Student: A lone tryptophan sits in a loop at the binding site of our target, an ArsR family transcriptional regulator from Pseudobdellovibrionaceae.

The target sequence is: MLAELVGSKTTEKCLIYLAGQGEAYPLEISKTFGISNTQVIRTLNKLEQADILVGQEVGRLRMYSLNSRWILAKELKAMLDKVLMMMPLEEQEKYFMKRKRPRKKNKVI

The starting minibinder is: SSEDLLKYIYLMILINIQIDAKQLARAAGADDDDDDDIYGRAHIAVAEKFLRKSKDPDDRRFLRLVIRLLRENGGNLKVVQEQVLEIVFNQ

Backbone model:
């Protein structure tokens, strides 16, 4: 029972994050939600093997995004966007405003 | 809306069936052959497991539909996903 809920919650967090950000590396999801990188990678791999996600190698890292060619892809994206919009604004910031650029050091002259 | 929430839950059920069935089939010795009867039986077995654990009447009704469609289509989850799209989402 609890193991099913934990697995389901990780899957939902990965899907919602990818819907909001468009694409992500596993470490971005891990840091955002405090989930081990190993568990995030395992979850993303399962979703890719189920054709829900696609992965693309970018250098030494694998970047994941929602698979637009999955037969229910449009329905999934629409529902994930609605779930995201129903969250409190503070929680939404994890999905839309994750990368505030750090303040640049002074341009040296 | 409550209808949108149900559709989201149905999508999550389908996704979790596919995830768990792939794991079950691989544990039973299936390889990547899509014609493998092991995958078809795994889809049905996982959907039946979810029905046994489910208490929500709407979830149970949806799972009964999915199980019926899986049995009619030899456990082919892609075909069932196409049918669910037509029945549930493309009204």

How does the binder meet that tryptophan?

Tutor: Binder helix 4 reaches it, target W70, and its neighbours I71 and L72. Helix 1 lies across a largely hydrophobic surface running from target K46 to V83. Every structure and every effect on binding here is computed rather than measured. Each mutant is compared with the incumbent, the best design so far.

Student: What do L11->F and R26->E do together?

Tutor: They are predicted to diminish binding greatly. In helix 1, binder L11 nestles among target L72, E75, L76 and M79. Phenylalanine loses L76, and binder F89 parts from target E75, suggesting that the rigid ring fits poorly. Binder position 26 only grazes target Q49 either way, but neither substitution is isolated.

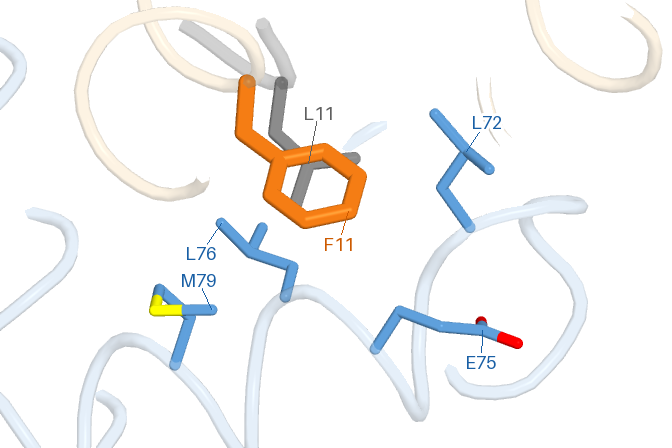
L11->F beside target L72, E75, L76 and M79, with the old side chain gray, the new one orange and target residues blue. Here and below, any dashes link polar atoms that lie close in one sampled model; some don't hold up in repeat predictions, and the text doesn't count them.

Student: And Y8->A with Q81->R?

Tutor: Affinity is expected to be sharply reduced. In the incumbent, Y8 of helix 1 rests against target M79 and V83, while Q81 of helix 4 hydrogen-bonds to target W70 and touches I71 and L72. The mutant cannot be placed reliably, so its contacts are unknown.

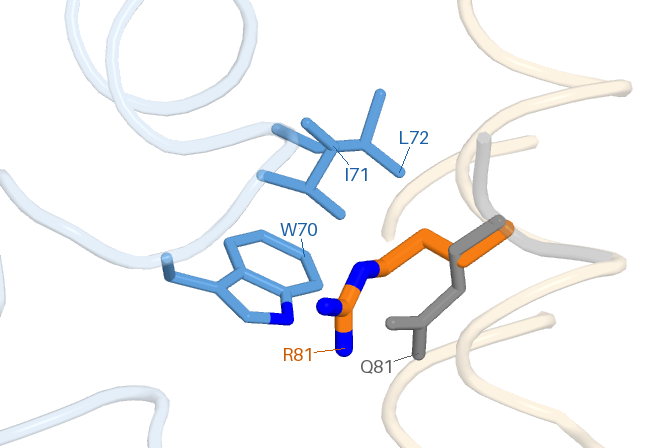
Q81->R, laid onto the incumbent's pose, near target W70, I71 and L72.

Student: What about Y8->R with Q18->M?

Tutor: This pair is also predicted to diminish binding severely, and no dependable arrangement emerges. Arginine brings charge to where the binder faces hydrophobic target M79 and V83. Methionine cannot replace binder Q18's hydrogen bond to the backbone of target A50. Either could contribute.

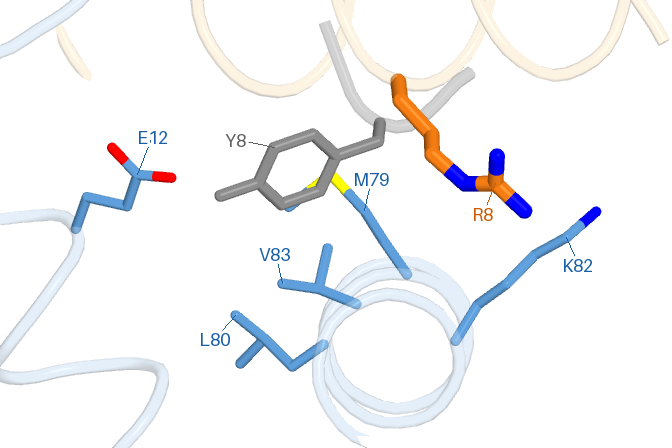
Y8->R near target E12, M79, L80, K82 and V83.

Student: How does Q23->Y fare?

Tutor: It is expected to reduce affinity. Old and new side chains both lean from helix 1 onto target K46, and binder Q18 even gains a hydrogen bond to target W70. The contacts don't explain this result.

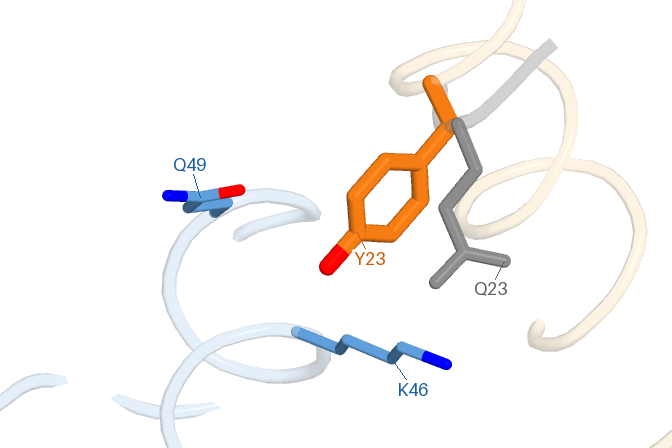
Q23->Y beside target K46 and Q49.

Student: What happens with Y8->P?

Tutor: Predicted binding is greatly diminished. Proline still touches target M79 but no longer reaches V83. It also lacks the backbone NH used in helical hydrogen bonding, so it may disturb helix 1.

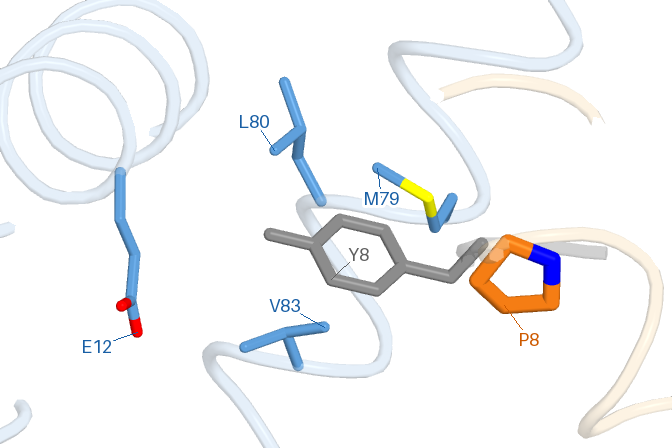
Y8->P with target E12, M79, L80 and V83.

Student: And Y8->A alone?

Tutor: That is expected to reduce affinity, though less drastically than proline. Alanine likewise keeps target M79 and loses V83, while binder L11 loses target L76. Since alanine suits helices, the missing ring probably matters in itself. The steeper fall of the earlier pair suggests that Q81->R adds harm there.

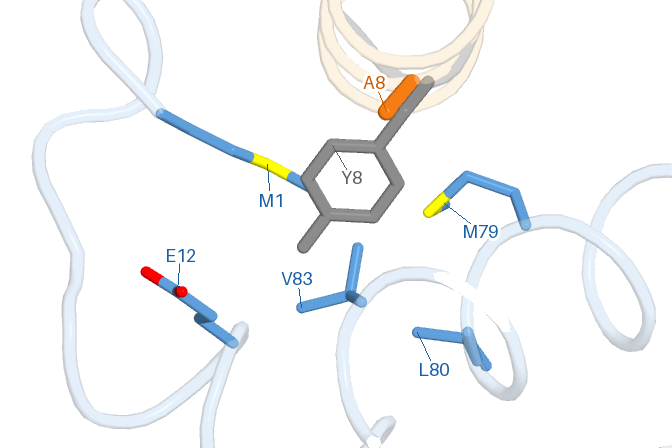
Y8->A with target M1, E12, M79, L80 and V83.

Student: What comes of D4->Y plus L14->F?

Tutor: Together they are predicted to diminish binding. Near the start of helix 1, binder D4 forms a salt bridge with target K82, which tyrosine trades for a hydrogen bond to the backbone of target A78. Binder F14 meets target L72 more fully than leucine does, but binder Q81 loses its hydrogen bond to target W70. The two effects can't be separated.

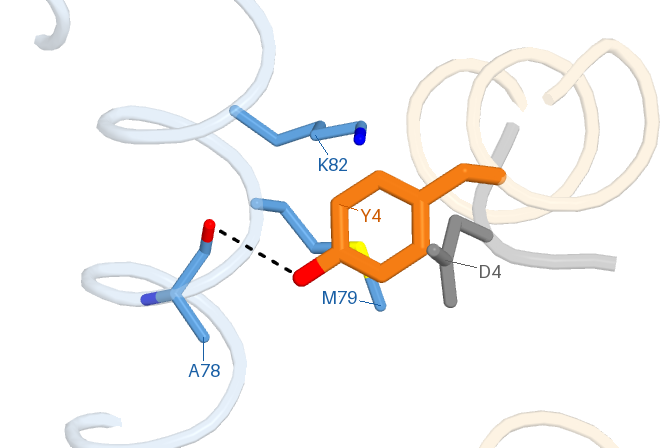
D4->Y near target A78, M79 and K82.

Student: How about D4->N?

Tutor: Expected affinity is essentially unchanged, and the incumbent stays. Asparagine loses contact with target M79 and replaces the salt bridge to target K82 with a hydrogen bond. A neutral polar partner apparently serves that lysine about as well, so lost charge alone is unlikely to explain the previous mutant.

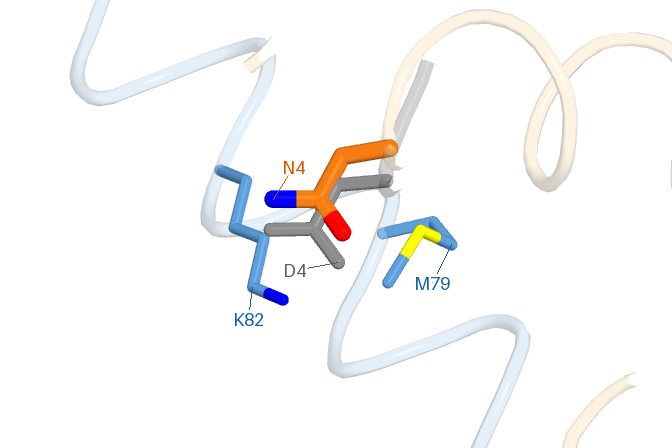
D4->N beside target M79 and K82.

Student: What does L11->E do?

Tutor: It is predicted to diminish binding drastically, leaving no trustworthy model of the complex. Leucine lies against hydrophobic target L72, L76 and M79, with acidic E75 alongside. Glutamate would probably have to shed water and bury its charge beside a like charge.

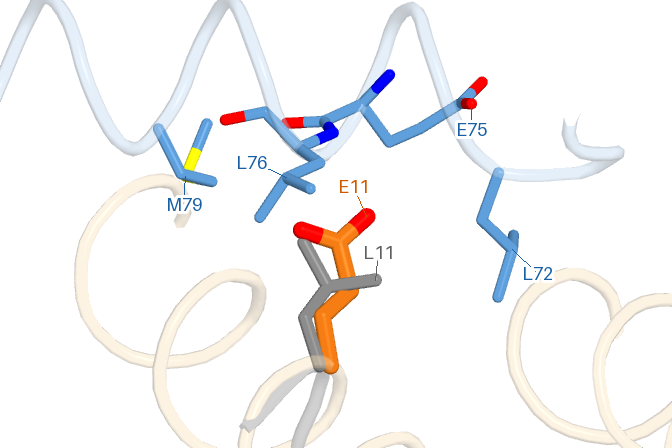
L11->E, laid onto the incumbent's pose, among target L72, E75, L76 and M79.

Student: And Y8->E?

Tutor: Reduced affinity is expected. Glutamate holds target M79 but misses V83, as alanine and proline do, again suggesting that the ring helps span this patch. Elsewhere, binder M12 gains target L2, and the hydrogen bond to target W70 passes from binder Q81 to Q18.

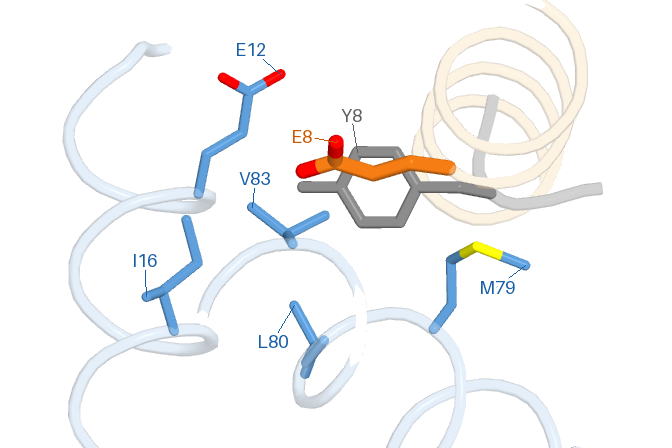
Y8->E near target E12, I16, M79, L80 and V83.

Student: What about the charge reversal E82->K?

Tutor: Predicted binding hardly moves, so the substitution isn't kept. Either side chain on helix 4 touches target I71, probably through its hydrocarbon stem. Binder D33 comes close to the like-charged target D51, and binder Q81 loses its hydrogen bond to target W70, without evident net cost.

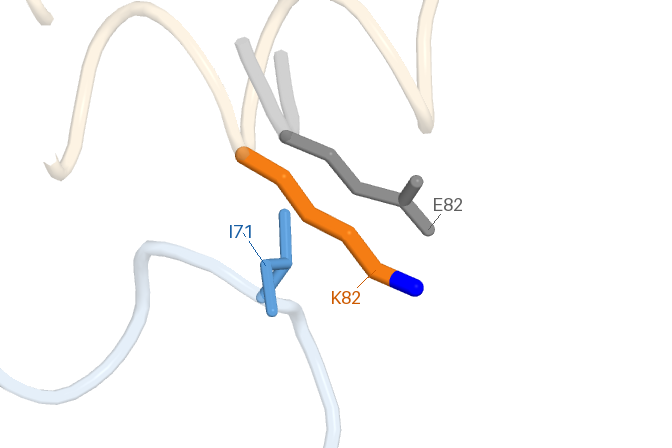
Binder E82->K beside target I71.

Student: How does S54->A fare?

Tutor: It is predicted to boost binding, and this mutant becomes the incumbent. The serine, in a binder loop, has no consistent target contact, and alanine only brushes target L5. However, binder I13 now meets that leucine, and binder K53 hydrogen-bonds to its backbone. A less polar side chain may help the target's N-terminal loop settle against the binder.

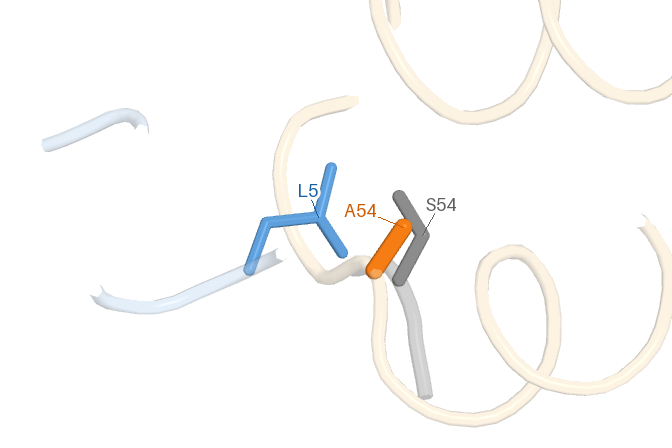
S54->A next to target L5.

Student: With A54 in place, what does L11->M do?

Tutor: Affinity is expected to stay about level, so leucine remains. Methionine keeps target L72, E75, L76 and M79 and adds W70. Other contacts shuffle: binder M12 and N16 gain target V6, while binder Y8 loses target M79 and binder K53 loses its hydrogen bond. A flexible hydrophobic chain seems acceptable here, unlike glutamate and perhaps a rigid ring.

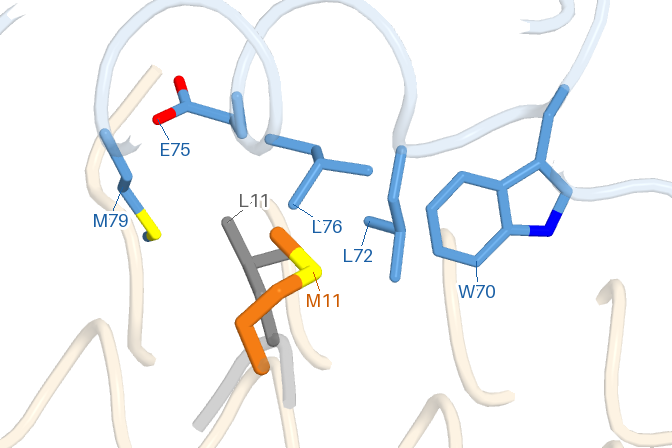
L11->M among target W70, L72, E75, L76 and M79.

Student: And F50->Y with K53->W?

Tutor: The pair is predicted to diminish binding. In helix 2, binder F50 touches target V6, while binder K53 lies against target L5 and bonds to its backbone. Neither replacement holds a lasting contact. The larger side chains may not suit this loop, though either substitution could be responsible.

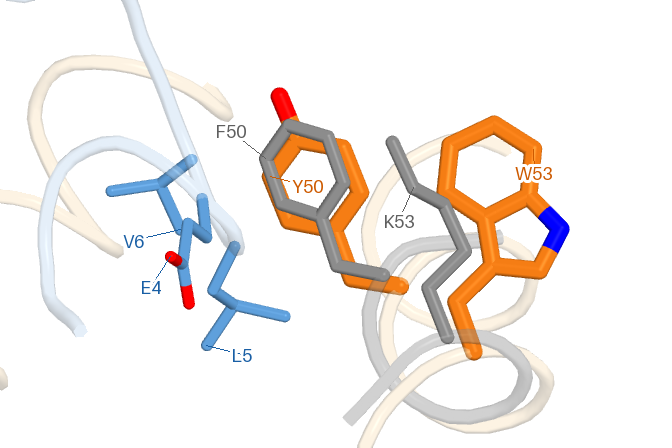
F50->Y and K53->W near target E4, L5 and V6.

Student: What happens with I15->V and F89->I?

Tutor: They are expected to enhance affinity, and both join A54 in the incumbent. In helix 1, I15 touches target I52, W70 and L76, whereas valine keeps only W70. In helix 4, isoleucine retains phenylalanine's contact with target E75. Binder Y8 gains a hydrogen bond to target E12 and binder L14 settles against target L72, while binder I19 and Q23 leave target K46. Smaller side chains may let the helices reseat, but neither earns the credit alone.

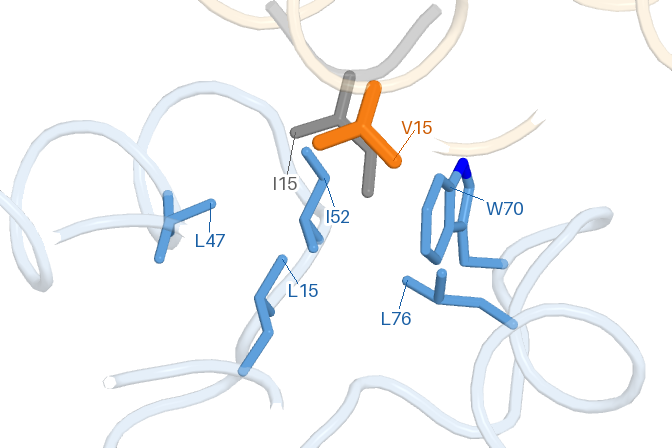
I15->V among target L15, L47, I52, W70 and L76.

Student: How about D59->E with Q81->H?

Tutor: Binding is predicted to diminish. In helix 3, glutamate keeps aspartate's contact with target L5 and adds V6, bonding to its backbone. Histidine keeps glutamine's contact with target L72 but loses I71. Binder Y8 and L11 also lose target L80 and L76, respectively. Those losses may outweigh the gains, whichever substitution causes them.

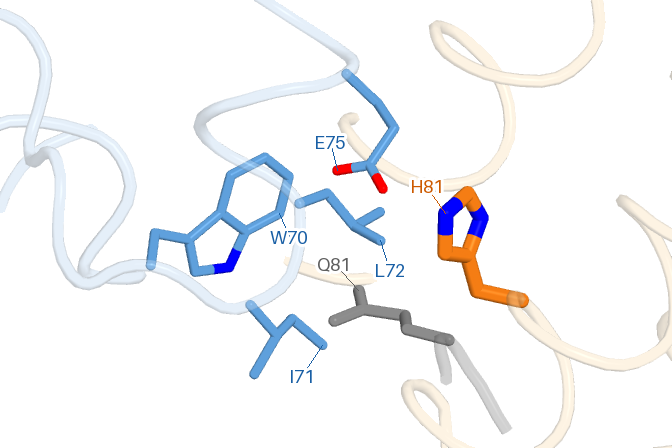
Q81->H beside target W70, I71, L72 and E75.

Student: What do I19->T and R64->E give?

Tutor: They are expected to reduce affinity. Binder I19, in helix 1, sits against target L47 and I52. The smaller, more polar threonine keeps L47 but exchanges I52 for A50. Binder position 64, in helix 3, has no persistent target contact in either form.

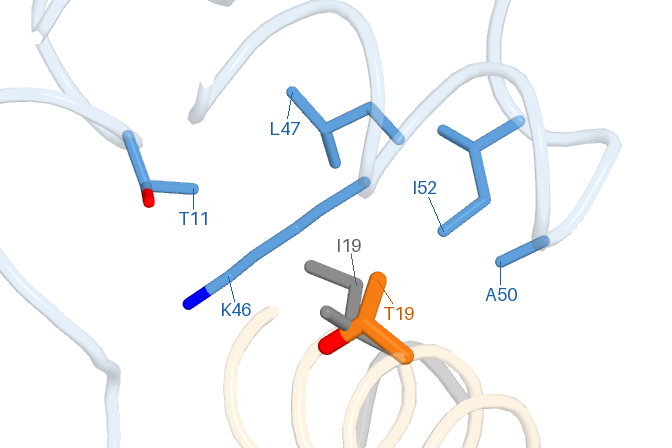
I19->T near target K46, L47, A50 and I52.

Student: And I19->T with D37->E?

Tutor: This too is predicted to diminish binding. Threonine makes the same exchange, and binder Y8 and I9 lose packing against target E12 and L2, respectively. Binder position 37, in helix 2, has no stable target contact before or after. I19->T is the likely common cause, perhaps because this patch prefers a fully hydrophobic partner, although it never appears alone.

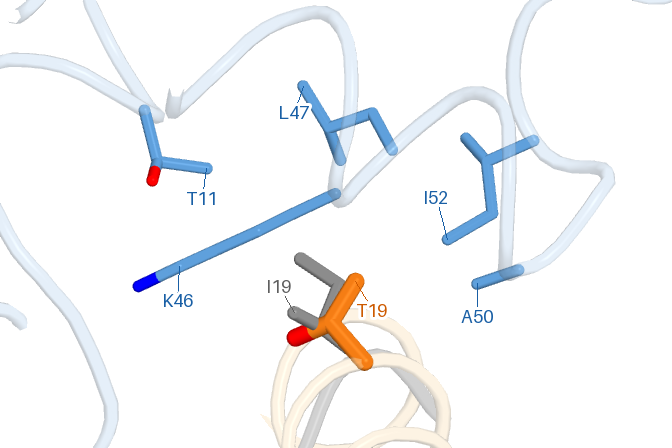
I19->T with target T11, K46, L47, A50 and I52.

Student: Which design comes out best overall?

Tutor: The incumbent carrying I15->V, S54->A and F89->I. Its interface is modelled with confidence, and its substitutions together are expected to enhance affinity over the start.

Its sequence is: SSEDLLKYIYLMILVNIQIDAKQLARAAGADDDDDDDIYGRAHIAVAEKFLRKAKDPDDRRFLRLVIRLLRENGGNLKVVQEQVLEIVINQ

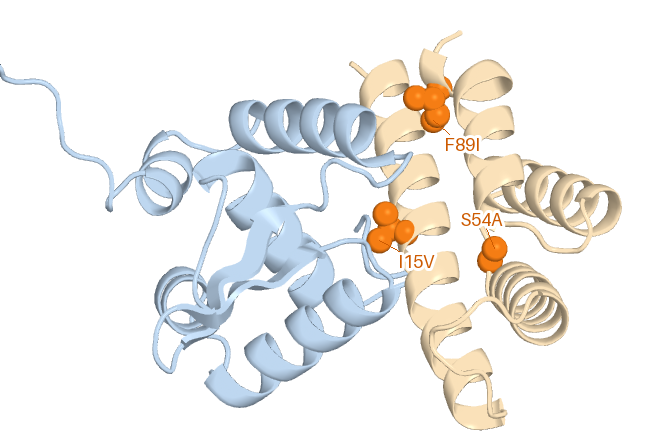
The whole final complex, target pale blue and binder pale orange, with the side chains changed by I15->V, S54->A and F89->I as orange spheres.

Student: So what does this target want from a binder?

Tutor: The predictions favor a hydrophobic face on helix 1. That means leucine or methionine at binder position 11 against target L72, L76 and M79, tyrosine at 8 spanning target M79 and V83 and bonding to E12, and probably isoleucine at 19 against target L47 and I52. Valine at 15, beside target W70, is favored jointly with isoleucine at 89.

Around that core, they favor alanine at binder position 54 near target L5, with binder F50, K53, Q23 and Q81 retained. Binder position 4 accepts aspartate or asparagine, and 82 accepts glutamate or lysine.

They argue against glutamate at binder position 11, against alanine, glutamate and especially proline at 8, and against tyrosine at 23. On the less direct evidence of paired substitutions, they also discourage threonine at 19, phenylalanine at 11, arginine or histidine at 81, and enlarging 50 and 53 together.